A tryptophan set in a loop, beside strands that mix glutamates with greasy side chains, marks the site examined here. It belongs to a putative pterin-4-alpha-carbinolamine dehydratase from Chloroflexota, and the binder is a 113-residue nanobody. Every structure and outcome below is computed, not measured.

Target sequence: MSLLNKDCVKTRAETPKLQDTEIKELLKETPCWTISHETKIPHLIREFEFSDFASSLEFVNQVGVDSDKQDHHPKIVLEWGLVRVEWWTHSIGGLHINDFIMAFRCDRIYE

Starting nanobody: QVQLQESGGGLVQAGGSLRLSCAASGNTSLANRMGWYRQAPGKEREFVAAINRFGGTRYADSVKGRFTISRDNAKNTVYLQMNSLKPEDTAVYYCASGFRKYWGQGTQVTVSS

Modelled complex:
Amino acid sequence: MSLLNKDCVKTRAETPKLQDTEIKELLKETPCWTISHETKIPHLIREFEFSDFASSLEFVNQVGVDSDKQDHHPKIVLEWGLVRVEWWTHSIGGLHINDFIMAFRCDRIYE
Amino acid sequence: QVQLQESGGGLVQAGGSLRLSCAASGNTSLANRMGWYRQAPGKEREFVAAINRFGGTRYADSVKGRFTISRDNAKNTVYLQMNSLKPEDTAVYYCASGFRKYWGQGTQVTVSS
Repeated sequence: MSLLNKDCVKTRAETPKLQDTEIKELLKETPCWTISHETKIPHLIREFEFSDFASSLEFVNQVGVDSDKQDHHPKIVLEWGLVRVEWWTHSIGGLHINDFIMAFRCDRIYE
Repeated sequence: QVQLQESGGGLVQAGGSLRLSCAASGNTSLANRMGWYRQAPGKEREFVAAINRFGGTRYADSVKGRFTISRDNAKNTVYLQMNSLKPEDTAVYYCASGFRKYWGQGTQVTVSS
């Protein structure tokens, strides 16, 4: 399945979470991302490195603009030279294809 | 799942120098931002220096001009060259990866007056 040029879709509380097998296949499209179980709800996480704070902030702003356009928003942690982006879908309490679509979009912004 | 091990600490006279090393093992593809921190007795752990894979560096004001952080990617090792050491630099020095999820065990640096 290709995530290229995909837009996020609306979700509802009854929308099923991705199954482990689906997650494994989608991670092939986003190989730098991992699944974190540090919270009750799994998060799709990647850390992005930058040379300085200004470059990190520019990336964060670009992710933010795209998040508003797609109406799906991440948790972002910004520090000097490092940004962590976390995706999950709160309305279903888990991971959805939108999370992987946005992760793929983050990767494209970083390139 | 990265293990960090500091070395190079010891006792040194004020004005002297030490070089600390932080060797990473395990999942060393975590060549993201690495940092040095220190904790003096009775004080909270504080930031000292950081380095990213692009060669960018950052220093606490108290060590600027005296300490130099560097890395050797072939050895998966980060270094802290500490020059012009002062008694207030006495602390346990720790290295940490990224957002400080993984820490080393620490190495003691003692600077005598």

Numbering is sequential along each chain, not an antibody scheme. The tryptophan is the target's Trp80, and the starting nanobody approaches the site with all three binding loops, CDR1 to CDR3. Swaps are always in the binder, and the residues they touch are the target's. Each mutant is built on and compared with the reference, the best design so far.

## Mutant 1: two asparagines

Asn32→Ala in CDR1 comes with Asn52→Leu in CDR2. Asn32 hydrogen-bonds to the target's Glu47 and rests against Glu49 and Leu82, while Asn52 hydrogen-bonds to the backbone of Phe50 and Ser51. Applied to this binder, the pair is predicted to benefit binding, and the mutant becomes the reference.

Ala32 keeps only the Glu49 contact, Leu52 settles against Ser51, Trp80 and Gly81, and the binder's Arg33 loses a backbone hydrogen bond to Glu49. Nonpolar contact around Trp80 may outweigh the lost bonds, though neither swap can be credited alone.

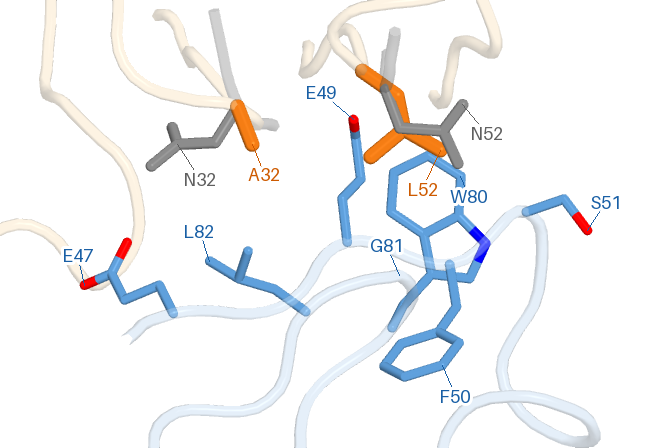
Asn32→Ala and Asn52→Leu near the target's Glu47, Glu49, Ser51 and Trp80, with old side chains gray, new ones orange and target residues blue. Each close-up shows one of several predicted models, with close polar atoms joined by dashes; only those that persist from model to model count as bonds in the text.

## Mutant 2: positions 57 and 99

Thr57→Arg changes a CDR2 residue that grazes Trp80. Phe99→Pro replaces a CDR3 ring lying across the target's Glu47, Val77, Glu79, Leu82, Val83 and Arg84. These swaps greatly weaken predicted binding.

The complex has no reliable arrangement. Proline cannot cover that broad strand surface and restricts the backbone, which makes it the likelier culprit.

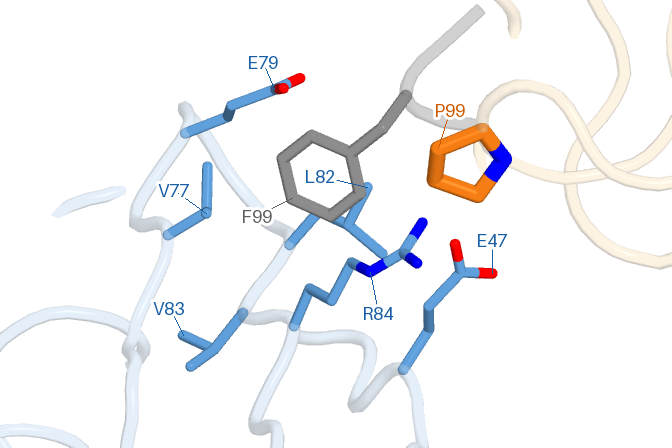
Phe99→Pro beside the target's Val77, Leu82 and Arg84.

## Mutant 3: position 54

Phe54→Lys replaces a CDR2 ring that now only brushes the target's Glu49. The substitution enhances predicted affinity and is carried forward.

Lys54 lies against Glu49 and Ser51. A flexible, positive side chain probably suits this polar, acidic edge better than a poorly buried ring, although no salt bridge appears.

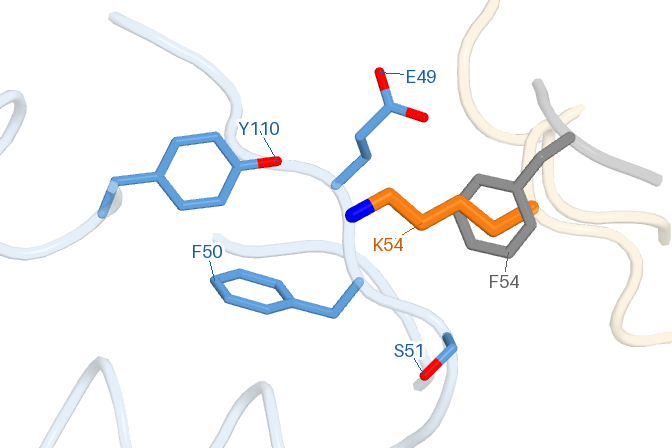
Phe54→Lys among the target's Glu49, Phe50, Ser51 and Tyr110.

## Mutant 4: positions 52 and 56

Leu52→Ile and Gly56→Ser both fall in CDR2, where the leucine contacts Ser51, Trp80 and Gly81 and the glycine skims Trp80. Together they are predicted to be detrimental.

Ile52 keeps the same partners, and Ser56 lightly meets Ser51 and Trp80. The binder's Arg53 trades its salt bridge with Glu49 for a backbone hydrogen bond, Lys54 leaves Ser51, and Phe99 leaves Glu47. The cost may lie in these indirect shifts.

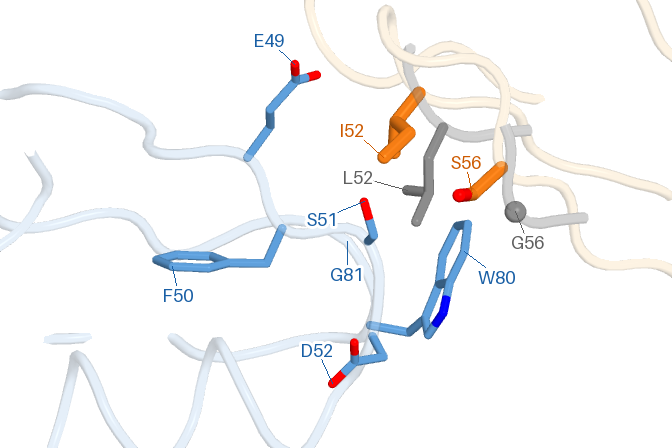
Leu52→Ile and Gly56→Ser near the target's Ser51, Trp80 and Gly81.

## Mutant 5: positions 31 and 99

Ala31→Leu enlarges a CDR1 residue with no lasting target contact, and Phe99→Trp enlarges the ring on the strands. Modelled binding is much weaker.

No dependable pose emerges. Suspicion falls on position 99 because it lies in the interface, but this pair cannot settle the matter.

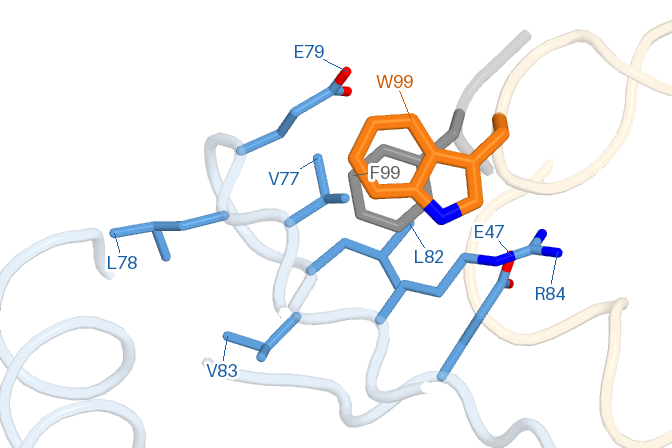
Phe99→Trp with the target's Glu47, Val77, Glu79 and Leu82.

## Mutant 6: position 99

Phe99→Trp is now made alone, at the ring that covers Val77, Leu82 and their neighbours. The swap sharply reduces predicted affinity.

The binder again cannot be placed with confidence, so this swap suffices for the loss. Perhaps the loop, as it stands, cannot present the larger ring in a suitable orientation.

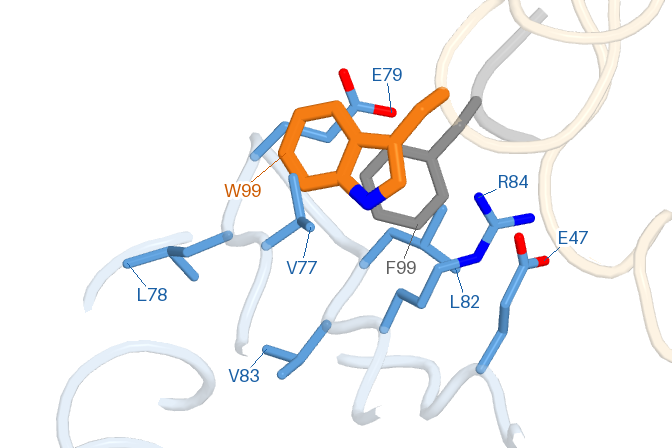
Phe99→Trp over the target's Val77, Leu82, Val83 and Arg84.

## Mutant 7: position 56

Gly56→Ser alone adds a small side chain where CDR2 passes Trp80. It is predicted to be detrimental to binding.

Ser56 makes only glancing contact with Ser51 and Trp80, and the binder's Lys54 again loses Ser51. Glycine permits backbone angles that other residues resist, and this turn may benefit from them. The serine could thus account for at least part of the loss in mutant 4.

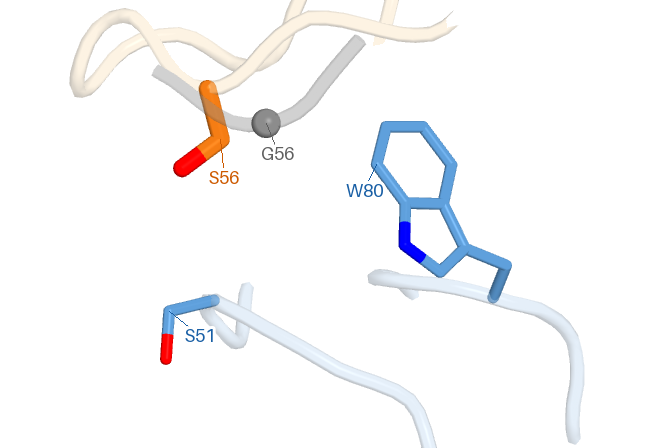
Gly56→Ser beside the target's Ser51 and Trp80.

## Mutant 8: position 28

Thr28→Ile alters a CDR1 residue that has no persistent partner on the target. The swap weakens computed binding.

Ile28 finds no partner either. Lys54, in another binder loop, loses its Ser51 contact, but the contacts do not explain why.

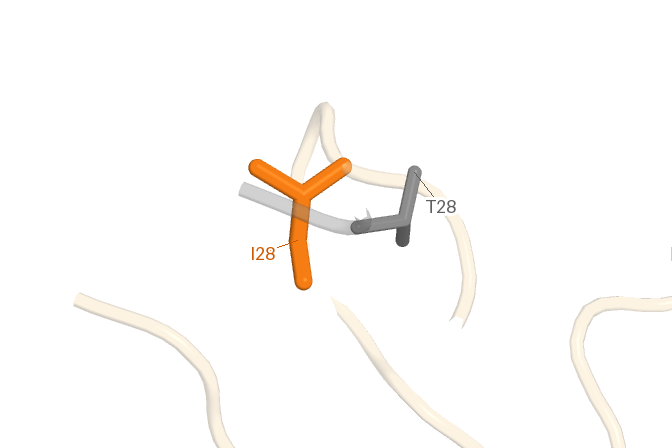
Thr28→Ile, with the old binder laid onto the new pose and no target residue close enough to draw.

## Mutant 9: positions 56 and 99

Gly56→Ser, at the fringe of Trp80, is combined with Phe99→Trp on the strand surface. The combination greatly reduces predicted affinity.

The binding mode is unresolved. Each swap is unfavorable alone in this reference, and a serine in CDR2 evidently does not offset the tryptophan.

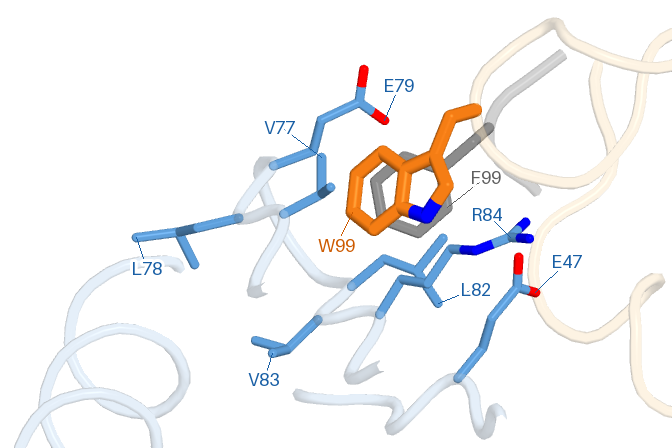
Phe99→Trp near the target's Glu47, Glu79 and Leu82.

## Mutant 10: positions 33 and 99

Arg33→His accompanies Phe99→Met, another change to the ring on the strands. Arg33, in CDR1, forms a salt bridge with Glu79, hydrogen-bonds to the Trp80 backbone and leans on Trp80 and Leu82. The pair is predicted to be highly detrimental.

No convincing complex forms. Histidine is shorter than arginine and mostly uncharged, and methionine lacks a flat aromatic face, so either could be responsible.

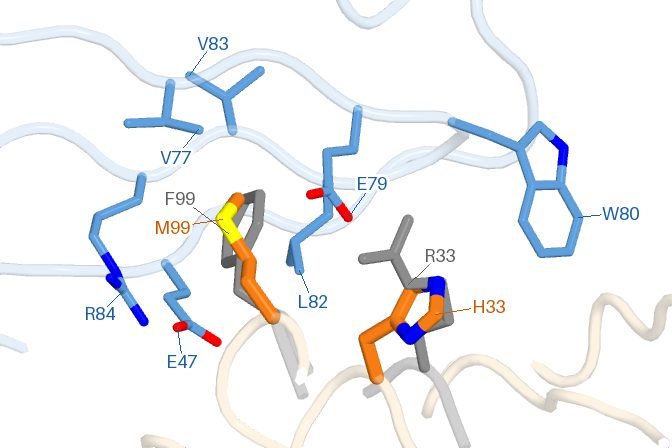
Arg33→His and Phe99→Met around the target's Glu79, Trp80 and Leu82.

## Mutant 11: two arginines

Arg58→Val shortens a CDR2 side chain resting on Trp80, while Arg100→His replaces a CDR3 salt-bridge partner of Glu79. Expected binding is far weaker.

The pose is too uncertain to yield contacts. Removing two positive charges from a binder facing an acidic site is a plausible cause.

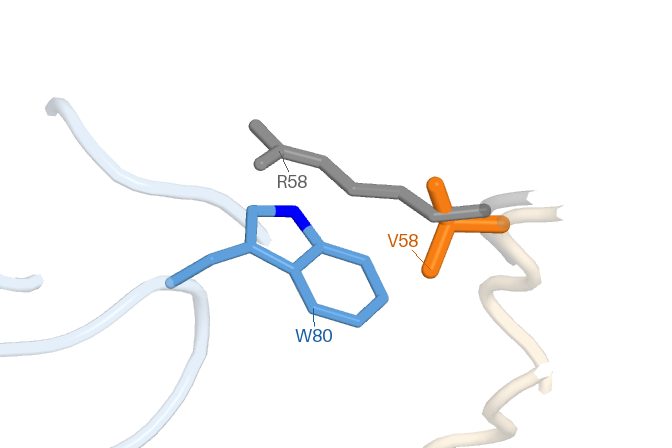
Arg58→Val beside the target's Trp80.

## Mutant 12: positions 54 and 100

Lys54→Gln changes the residue lying along Glu49 and Ser51, and Arg100→Glu changes one that pairs with Glu79. These substitutions severely reduce predicted affinity.

The binder finds no settled position. A glutamate at 100 would be expected to repel the target's Glu79, though the loss of lysine may also contribute.

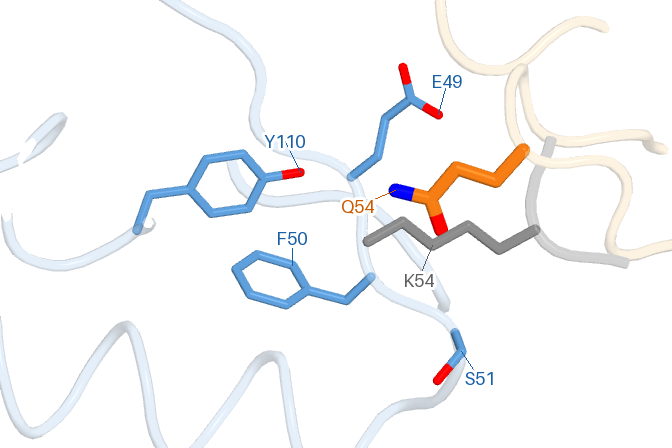
Lys54→Gln near the target's Glu49, Ser51 and Tyr110.

## Mutant 13: positions 30 and 99

Leu30→Asp alters a CDR1 residue in faint contact with Glu47, and Phe99→Asn replaces the ring over Val77 and Leu82. The pair is predicted to harm binding greatly.

No trustworthy pose remains. Asparagine would cover the greasy patch poorly, and aspartate would bring like charges together near Glu47, but their effects cannot be separated.

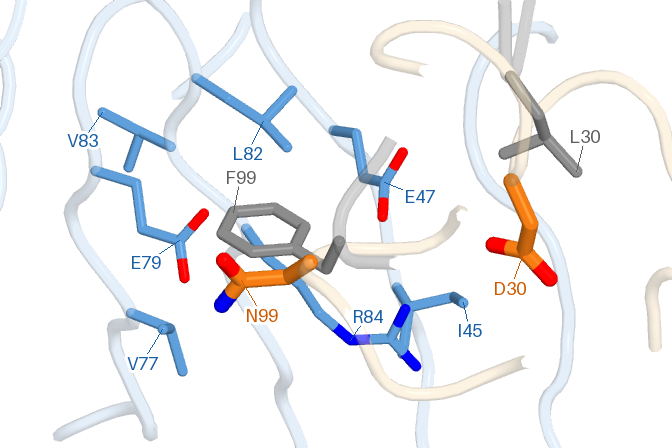
Leu30→Asp and Phe99→Asn near the target's Glu47, Val77 and Leu82.

## Mutant 14: positions 27 and 53

Asn27→Arg changes a CDR1 residue without a steady partner. Arg53→Ser replaces a CDR2 side chain that lies along Glu49 and forms a salt bridge with it. Modelled binding falls steeply.

The docking is indeterminate. The net charge is unchanged, which suggests that where an arginine sits matters more than simply having one.

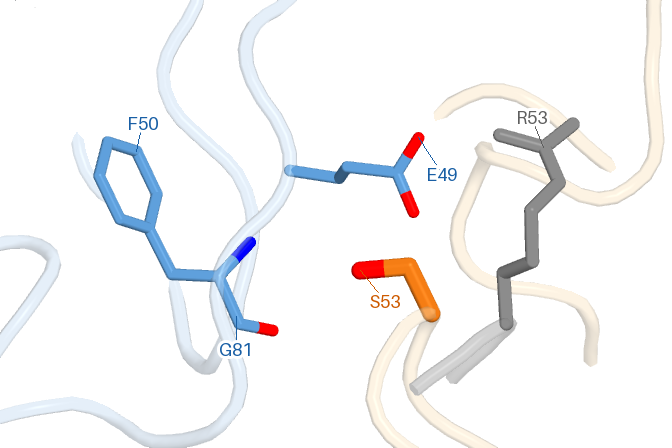
Arg53→Ser near the target's Glu49, Phe50 and Gly81, with the mutant laid onto the earlier design's pose.

## Mutant 15: positions 56 and 58

Gly56→Ile and Arg58→Ile both sit by Trp80, which the glycine skims and the arginine rests on. The substitutions reduce predicted affinity.

Both isoleucines contact Trp80, and Ile56 also reaches Ser51. The binder's Asn27 and Leu30 pick up the target's Thr34, and Arg53 gains a backbone hydrogen bond to Glu49. However, Arg33 loses its packing against Trp80, and Leu52 loses both Ser51 and Trp80. The new contacts seem to displace more useful ones.

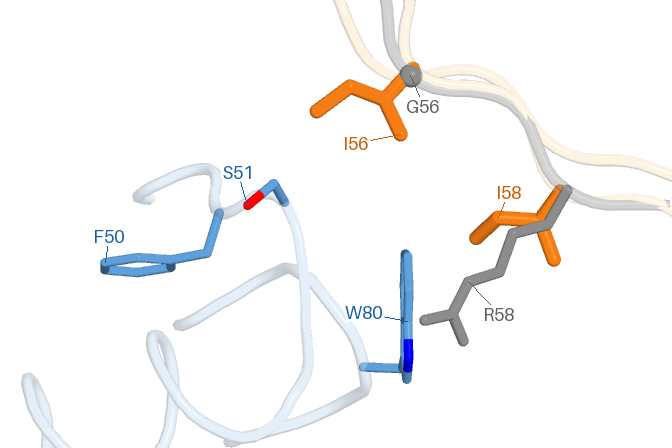
Gly56→Ile and Arg58→Ile near the target's Ser51 and Trp80, with the old binder laid onto the new pose.

## Mutant 16: positions 33 and 58

Arg33→Met and Arg58→Phe replace two arginines that touch Trp80, the first of which also pairs with Glu79. They are predicted to be strongly detrimental.

No credible pose is obtained. Methionine can supply neither the salt bridge nor the side-chain hydrogen bonding of arginine, so greasiness alone may not serve here. The phenylalanine's share is unknown.

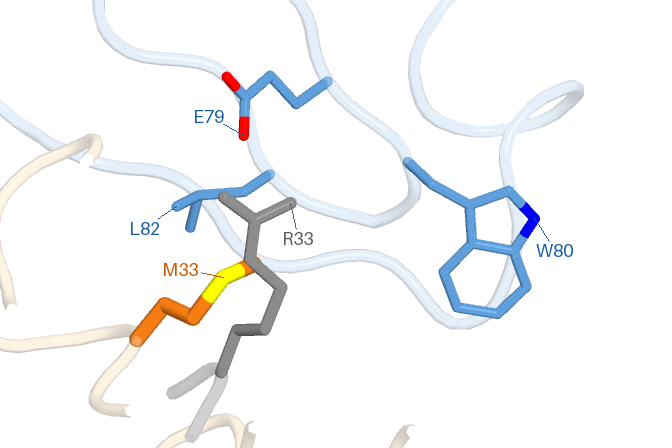
Arg33→Met beside the target's Glu79, Trp80 and Leu82.

## Mutant 17: positions 98 and 99

Gly98→Ser and Phe99→Trp are adjacent in CDR3. The glycine brushes Glu47 and Leu82, and the phenylalanine spans the strand surface. The pair strengthens predicted binding, and the mutant becomes the reference.

Trp99 keeps all the phenylalanine's partners and adds a hydrogen bond to Glu47, as an indole NH can. Ser98 only grazes Leu82, and the binder's Lys54 gains a hydrogen bond to the target's Tyr110. This mutant differs from mutant 6 only by Ser98, so the serine changes how the tryptophan fares, perhaps by biasing the loop toward a shape that seats the ring. Whether serine helps alone is untested.

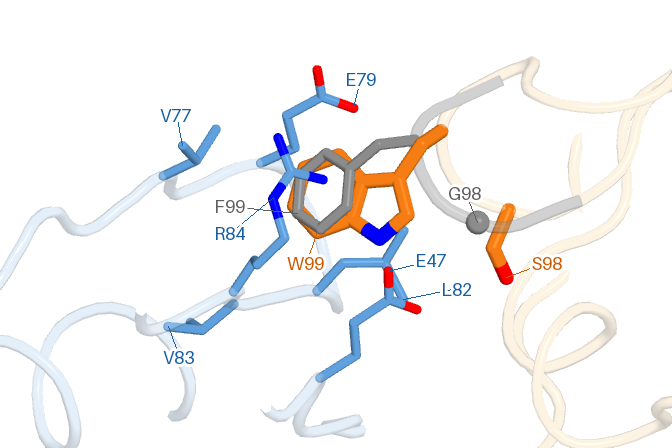
Gly98→Ser and Phe99→Trp against the target's Glu47, Val77, Leu82 and Arg84.

## Mutant 18: positions 30 and 56

Leu30→Phe in CDR1 and Gly56→Tyr in CDR2 put rings at marginal positions, the first touching Glu47 lightly and the second Ser51 and Trp80. The substitutions lower predicted affinity.

Phe30 skims Glu38 and Tyr56 rests on Ser51, but the binder's Ala32 and Arg53 lose their packing against Glu49, and Leu52 leaves Ser51. Bulk at the rim may be nudging established contacts apart.

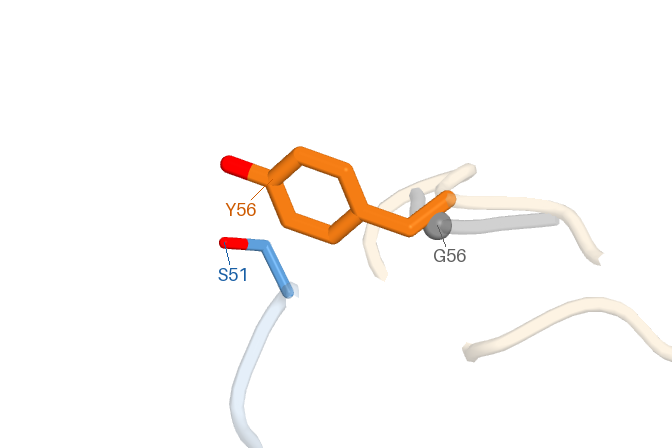
Gly56→Tyr beside the target's Ser51, with the old binder laid onto the new pose.

## What the predictions favor

The best design is mutant 17, carrying Asn32→Ala, Asn52→Leu, Phe54→Lys, Gly98→Ser and Phe99→Trp. It is predicted to bind far better than the starting nanobody, although its modelled interface is only moderately certain.

Final nanobody: QVQLQESGGGLVQAGGSLRLSCAASGNTSLAARMGWYRQAPGKEREFVAAILRKGGTRYADSVKGRFTISRDNAKNTVYLQMNSLKPEDTAVYYCASSWRKYWGQGTQVTVSS

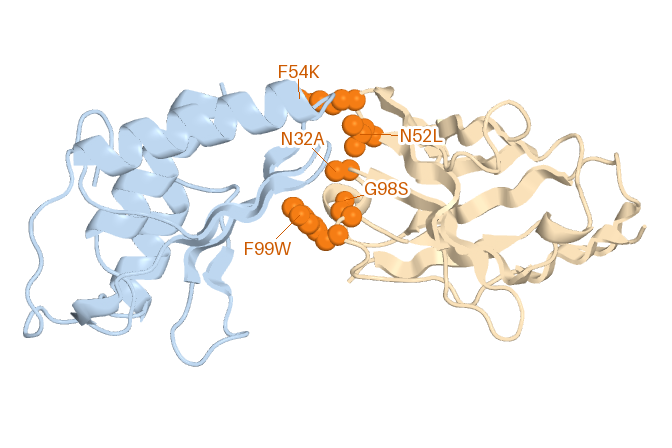
The whole final complex, with the target pale blue, the binder pale orange and side chains that differ from the start as orange spheres.

The predictions favor an aromatic ring at binder position 99, covering the strands around the target's Val77 and Leu82. Phenylalanine serves beside Gly98, while tryptophan does better only with Ser98. Mutants with proline, methionine or asparagine there all fare badly, though each carries a second swap.

Around that ring, the favored design meets the target's glutamates with positive side chains: Arg33 and Arg100 at Glu79, Arg53 and Lys54 at Glu49, and Lys101 at Glu38. Only Lys54 is tested in isolation. The target's Trp80 is flanked by the binder's Leu52, Arg33 and Arg58, and a small Ala32 is accommodated beside Glu49.

The predictions argue against removing those arginines, placing acids near the target's glutamates, or adding bulk at the rim. They also favor keeping Gly56, since every mutant that replaces it falls below its reference.